# Nanobody variants against an Actinomycetes ABM domain-containing protein

The starting design is a nanobody that sits across helices and strands of its target, an ABM domain-containing protein from Actinomycetes. Every structure and binding effect described here is predicted by computation rather than measured.

Target sequence: MAEEIIVSGWMDYEPGDRHTMLAALVELGRRTREEEPGCLDYAMTADPTDERRIRVYEHWTSRQALDEHFATPHIKDFRTAVAGLTRVRVSLTAHTVAASHPMR

Starting design, numbered sequentially along the chain: QLQLVESGGGLVQAGGSMRLSCAASGTVIGYSRGWHRQAPGKQRELVARIIGSTTDYDDSVKGRFTISRDNTKNTVYLQMNSLKVEDTAVYYCAAINMSLWWFGWELSYWGQGTQVTVSS

Structure prediction before any mutation:
Amino acid sequence: MAEEIIVSGWMDYEPGDRHTMLAALVELGRRTREEEPGCLDYAMTADPTDERRIRVYEHWTSRQALDEHFATPHIKDFRTAVAGLTRVRVSLTAHTVAASHPMR
Amino acid sequence: QLQLVESGGGLVQAGGSMRLSCAASGTVIGYSRGWHRQAPGKQRELVARIIGSTTDYDDSVKGRFTISRDNTKNTVYLQMNSLKVEDTAVYYCAAINMSLWWFGWELSYWGQGTQVTVSS
């Protein structure tokens, strides 16, 4: 049985570069959510308490689904669009989900 | 820290076959896996790479080499057929964090290398 994967954390860019990165991530996220059946959620948002920081949340049906994401045309287009941005720090973790229970 | 350990190298006659293995000591979820080689006096060059179900090969090895992986063993393989003297090199496996790479960050791990020698 394939286990679900959650990727979470944050990435810091210089404030002007954060804006540019977020703009590119809107399109990447749209394509990812619409075209990849293994994507359960894909969210990159500005951290309201740190102007450099992007908060990252991704949810995948399996490890294979996450790995296939990196071979898509929209991920390649994204890389080209953001190649020149100034990076500061990063912390991302992949979690293998043992169990999930709806709270709603 | 992720560690990569190559195995399977050695001496083989031209026209022969050999399989290299690369075991990872930790999770490689979201990593591309691949093989590079370095011949004496030359720069390290990509041989084969696998990302998801997509494979990519250097032109000099297409049709002769096959990269594959077994996620249950955290291992990638390079099957090398129809070997030529020109394939003689130290072969290194690599793992590149694709989440970080696509967002513009670099994180990669490399094995210590395994010698492949093809004799005529």
């Amino acid at each position: 049985m394939a286990e679900e994967i959650i990727v979470s954390g944050w990435m810091d860019y210089e404030p002007g570069d954060r804006h540019t990165m977020l703009a590119a991530l809107v399109e990447l996220g749209r394509r990812t959510r619409e075209e990849e059946p293994g994507c359960l959620d894909y969210a990159m948002t500005a951290d309201p308490t740190d102007e450099r920081r992007i908060r990252v949340y991704e949810h995948w049906t399996s490890r294979q689904a996450l790995d296939e994401h990196f071979a898509t045309p929209h991920i390649k287009d994204f890389r080209t669009a953001v190649a020149g941005l100034t990076r500061v720090r990063v912390s991302l973790t992949a979690h293998t989900v043992a169990a999930s229970h709806p709270m709603r | 820290q992720l560690q990569l350990v190559e195995s399977g190298g050695g001496l083989v006659q031209a026209g022969g076959s050999m399989r290299l293995s690369c075991a990872a000591s930790g999770t490689v979820i979201g990593y591309s896996r691949g093989w590079h080689r370095q011949a004496p006096g030359k720069q390290r060059e990509l041989v084969a790479r696998i990302i998801g179900s997509t494979t990519d090969y250097d032109d000099s090895v297409k049709g002769r080499f096959t990269i594959s992986r077994d996620n249950t063993k955290n291992t990638v393989y390079l099957q090398m057929n129809s070997l030529k003297v020109e394939d003689t090199a130290v072969y290194y496996c690599a793992a590149i964090n694709m989440s970080l790479w696509w967002f513009g960050w670099e994180l990669s791990y490399w094995g210590q290398g395994t010698q492949v020698t093809v004799s005529s």

CDR3 supplies most of the interface. Binder F103 sits among target M11, L25, M44 and F78, binder W105 covers target Y13 and R87 through V90, and binder W102 lies against target F70, I75, K76 and R79. From CDR1 and CDR2, binder G30 and S53 hydrogen-bond to target D67 and E68, respectively.

## Mutant 1

With G30->R, M98->R and S99->L, predicted binding is greatly reduced. No reliable pose emerges, so the new contacts are unknown. Arginine may suit neither position 30, whose backbone bonds to target D67, nor position 98, which rests on the nonpolar ring of target F70. The start remains the working design.

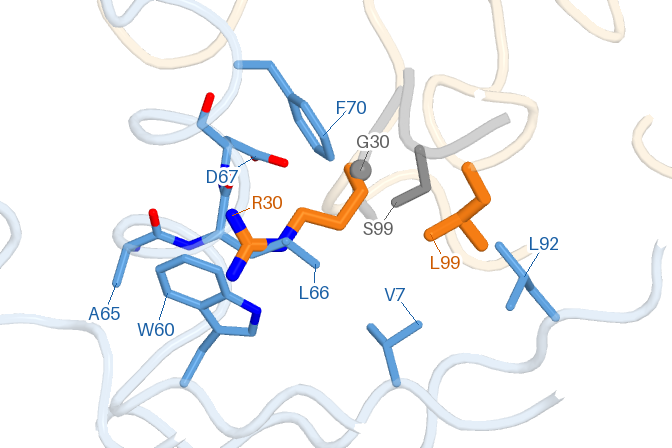
G30->R and S99->L laid onto the earlier pose near target D67, F70 and L92, with old side chains gray, new ones orange and target residues blue. Here and below, any dashes link polar atoms that lie close in one sampled model; the discussion ignores those that don't recur across predictions.

## Mutant 2

W102->D leaves predicted binding about the same and is not kept. Aspartate gives up the tryptophan's packing on target F70, I75, K76 and R79 and finds no lasting partner. The binder shifts, and new backbone bonds from its V28 and S99 to target R63 and R87 may offset the losses, which include the backbone bonds of binder F103 and G104.

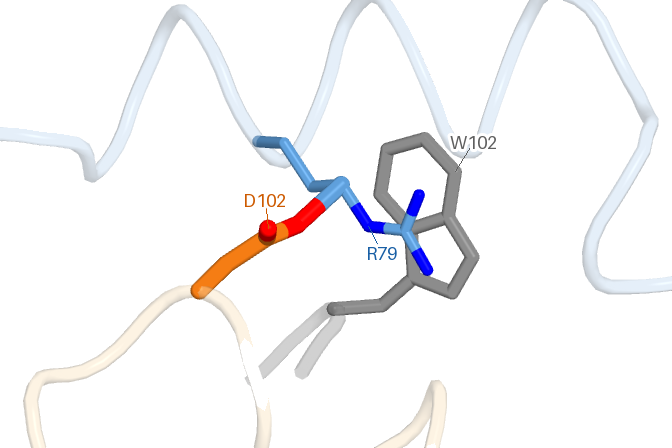
W102->D near target R79, with the old binder laid onto the new pose.

## Mutant 3

G52->N, W102->L and F103->H make the modelled interaction much weaker, and the binder cannot be placed with confidence. Binder G52 only grazes the target in the working design, whereas W102 and F103 pack extensively. Polar histidine may fit poorly among target M11, L25, M44 and F78, but its effect is not isolated.

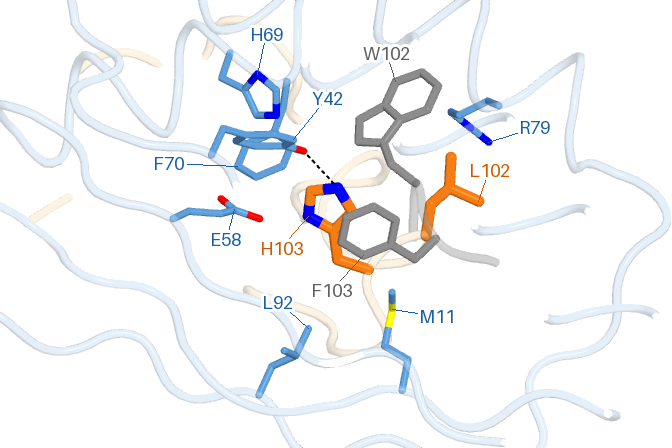
F103->H and W102->L with target M11, Y42, F70 and R79.

## Mutant 4

S99->L with W101->F improves predicted binding, and this becomes the working design. Where serine only brushes target F70 and L92, leucine packs against both. Phenylalanine at 101 loses the backbone bond and most of the contact with target R79. Filling the nonpolar space at 99 is the likelier source of the gain, though neither mutation is tested alone.

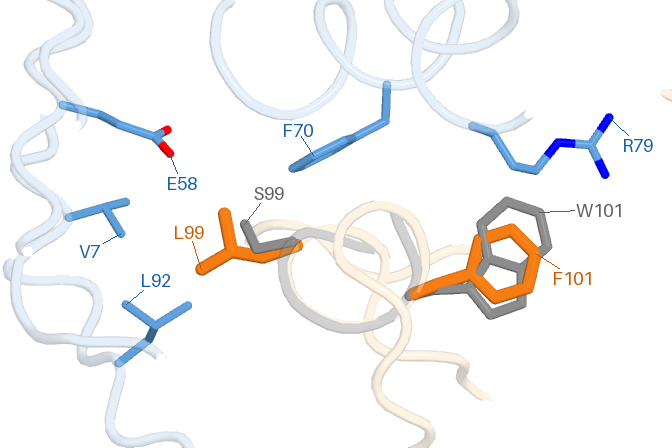
S99->L and W101->F with target F70, R79 and L92.

## Mutant 5

After S53->E, predicted binding is essentially unchanged, so serine stays. The backbone bond to target E68 survives, but the side-chain hydrogen bond gives way to packing between two negatively charged residues. A restored backbone bond from binder F101 to target R79 may compensate.

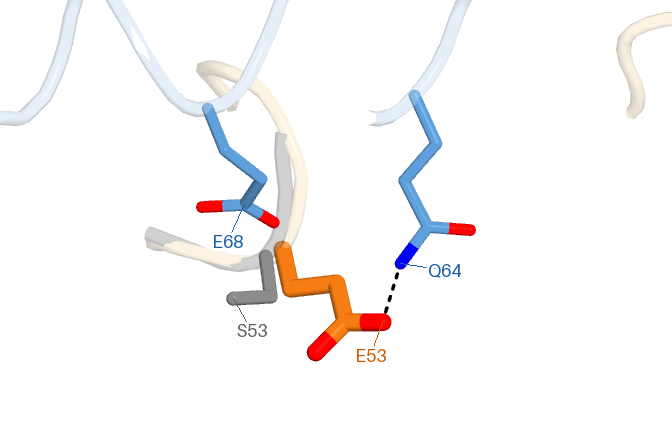
S53->E beside target Q64 and E68.

## Mutant 6

T54->F makes little difference to the modelled interaction and is not carried forward. Both side chains rest on target A71, so the larger ring finds no additional partner. Elsewhere, binder W105 loses its packing against target Y13.

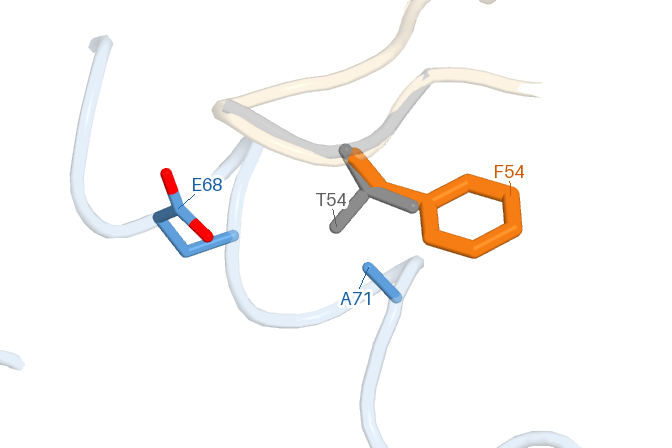
T54->F beside target E68 and A71.

## Mutant 7

Combining S53->R, G104->Y and W105->V reduces predicted binding and leaves the pose uncertain. Valine is probably too small to cover the surface that tryptophan spans, from target Y13 to V90. Tyrosine may also distort the loop where glycine's backbone bonds to target R87, and the serine hydroxyl that bonds to target E68 is gone. Any of these could contribute.

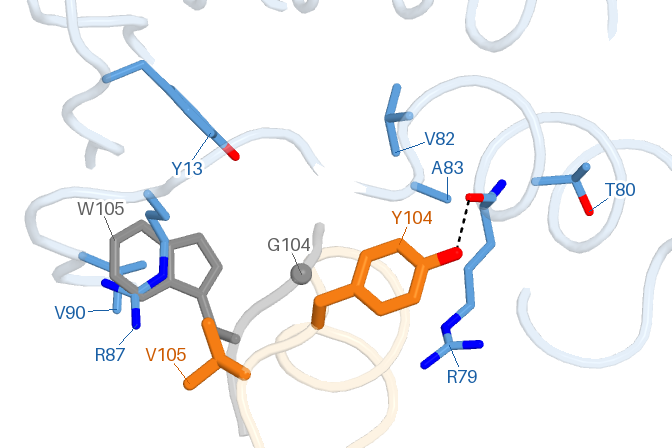
W105->V and G104->Y with target Y13, R79, R87 and V90.

## Mutant 8

With F103->K, predicted binding stays about level, and the working design keeps phenylalanine. Lysine leaves the target's hydrophobic pocket and only skims target A83, G84 and L85. The pose shifts, adding a backbone bond from binder V28 to target R63 while costing binder L99 and W102 some packing. The contacts do not explain why vacating the pocket costs so little.

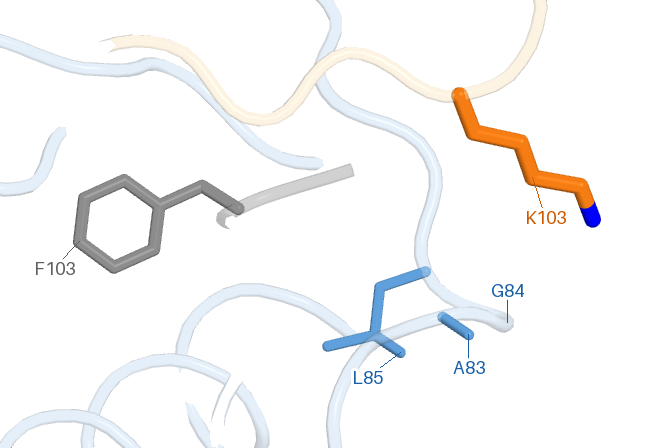
F103->K near target A83, G84 and L85, with the old binder laid onto the new pose.

## Mutant 9

G30->E, L99->T and G104->A sharply weaken the modelled interaction. Without a dependable pose, the reasons are inferences. Glutamate would bring negative charge toward target D67, threonine offers target F70 and L92 less nonpolar surface than leucine, and replacing either glycine could strain a backbone that bonds to the target.

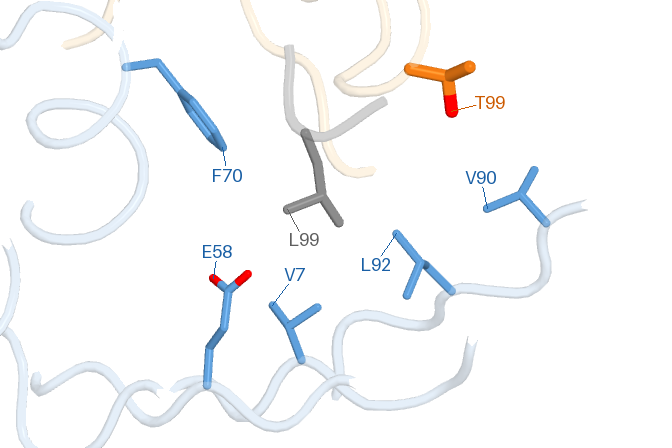
L99->T laid onto the earlier pose near target V7, F70 and L92.

## Mutant 10

For I29->Q, L99->F and F103->L together, predicted binding is reduced. Glutamine stays against target R63 and adds a hydrogen bond to target D67, while phenylalanine at 99 trades target L92 for L66. Leucine at 103 retains only target M11, losing L25, M44, F78 and the backbone bond to Y13. A poorly filled pocket may outweigh the added bond.

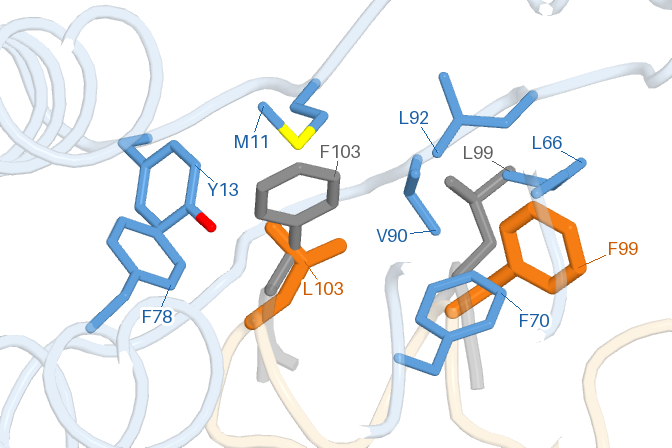
F103->L and L99->F with target M11, L66, F70 and F78.

## Mutant 11

S53->N, T54->R and F103->L give a weaker modelled interaction. The CDR2 mutations add hydrogen bonds to target Q64 and the backbone of A71, but the arginine lies near the like charge of target K76. Leucine at 103 reaches only target M11 and F78. Both mutants containing it fare worse, which suggests a poor fit without isolating it.

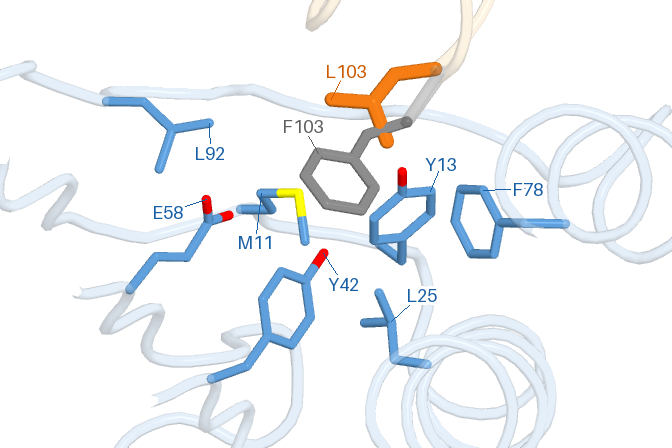
F103->L among target M11, Y13, L25 and F78.

## Mutant 12

When M98->W, W102->F and G104->E are combined, predicted binding is greatly reduced, and no trustworthy pose is found. Tryptophan may crowd target F70, which binder M98 and W102 both touch in the working design. Every mutant replacing binder G104 lacks a clear pose, hinting that the loop needs glycine there, although each carries other mutations.

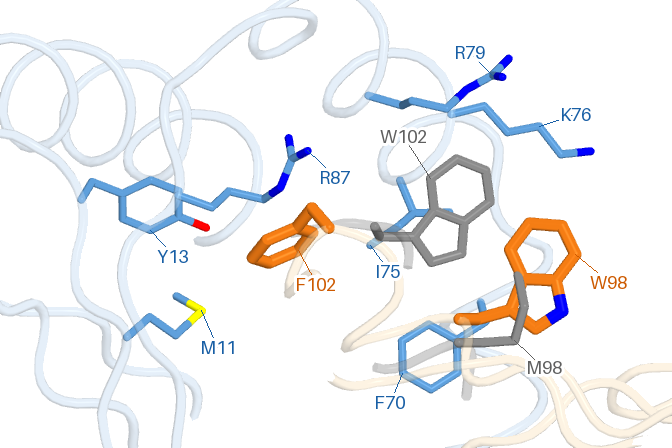
W102->F and M98->W laid onto the earlier pose near target F70, I75, K76 and R79.

## Mutant 13

W102->V makes the modelled interaction much stronger and joins the working design. Valine keeps target F70 and I75, releases K76 and R79, and reaches F78. Binder V28 and F101 gain backbone bonds to target R63 and R79, and binder F103 now also touches target L92. A compact nonpolar side chain seems to let the binder seat better, while keeping packing that aspartate cannot supply.

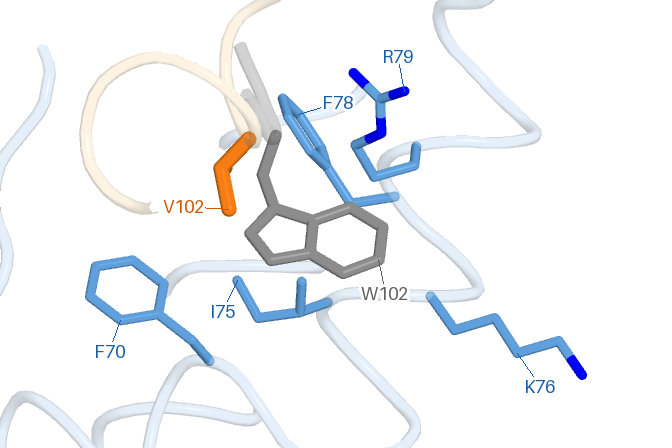
W102->V with target F70, I75, K76, F78 and R79.

## Mutant 14

F101->R leaves predicted binding roughly unchanged, and the working design stays as it is. Arginine lies along target R79 as phenylalanine does, despite the shared positive charge. The backbone bonds from binder positions 101 and 28 are lost with little apparent cost.

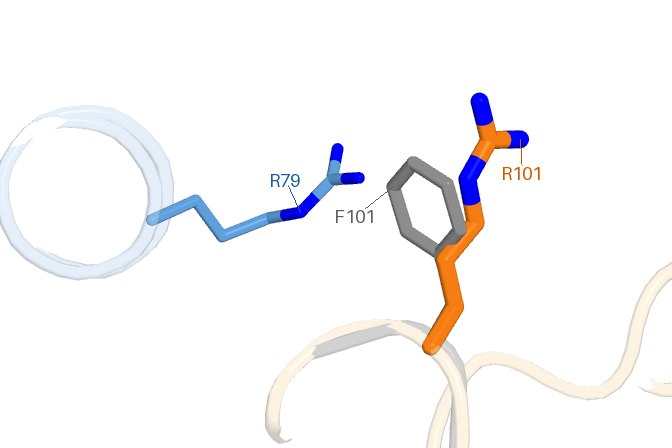
F101->R beside target R79.

## Mutant 15

With V28->T, F101->R and V102->A, predicted binding is improved, and all three are carried forward. Threonine keeps the backbone bond to target R63 and adds another hydrogen bond through its hydroxyl. Arginine retains the backbone bond to target R79 here, while alanine touches only target F70. Since F101->R alone is neutral, the gain plausibly comes from the new hydrogen bond, the smaller residue at 102, or the combination.

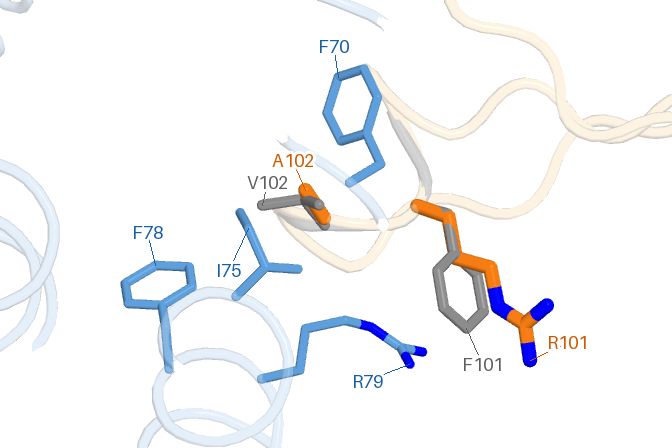
V102->A and F101->R with target F70, I75, F78 and R79.

## Mutant 16

I29->Y plus L99->P makes the modelled interaction far weaker, with no settled pose. Proline removes the leucine that packs against target V7, F70 and L92, and it constrains the CDR3 backbone. Tyrosine may be too bulky where isoleucine meets target R63. The two effects cannot be separated.

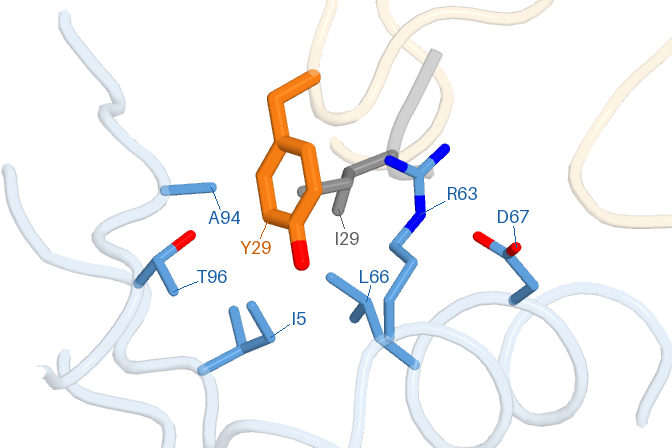
I29->Y with target I5, R63, L66 and D67.

## The final design

Mutant 15 is the best overall. It carries V28->T, S99->L, W101->R and W102->A, and its predicted binding is greatly improved over the start.

Final sequence: QLQLVESGGGLVQAGGSMRLSCAASGTTIGYSRGWHRQAPGKQRELVARIIGSTTDYDDSVKGRFTISRDNTKNTVYLQMNSLKVEDTAVYYCAAINMLLRAFGWELSYWGQGTQVTVSS

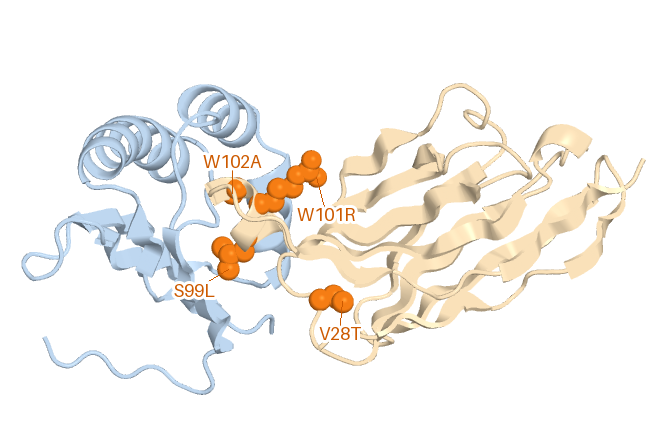
The final complex, with the target pale blue, the binder pale orange and side chains that differ from the start as orange spheres.

## What this target wants

The predictions favor a nonpolar CDR3 with side chains sized to their sites. Leucine at binder 99 fills the space by target V7, F70 and L92, next to binder M98. Position 102 does best with valine or alanine, and replacing its tryptophan with valine is the only gain traced to a single mutation. Phenylalanine at 103 best fills the pocket of target M11, L25, M44 and F78, although lysine is tolerated in a shifted pose. Binder G104 bonds to target R87, and binder W105 covers the neighboring strands.

Outside CDR3, the favored design uses small residues for hydrogen bonds: binder T28, G30 and S53 pair with target R63, D67 and E68. Binder positions 53, 54 and 101 each accept a quite different side chain with little predicted effect.

The predictions argue against tryptophan at 102. More tentatively, because the evidence comes from combined mutations, they disfavor replacing binder G30, M98 or G104, shrinking W105, placing proline or threonine at 99, and placing leucine or histidine at 103.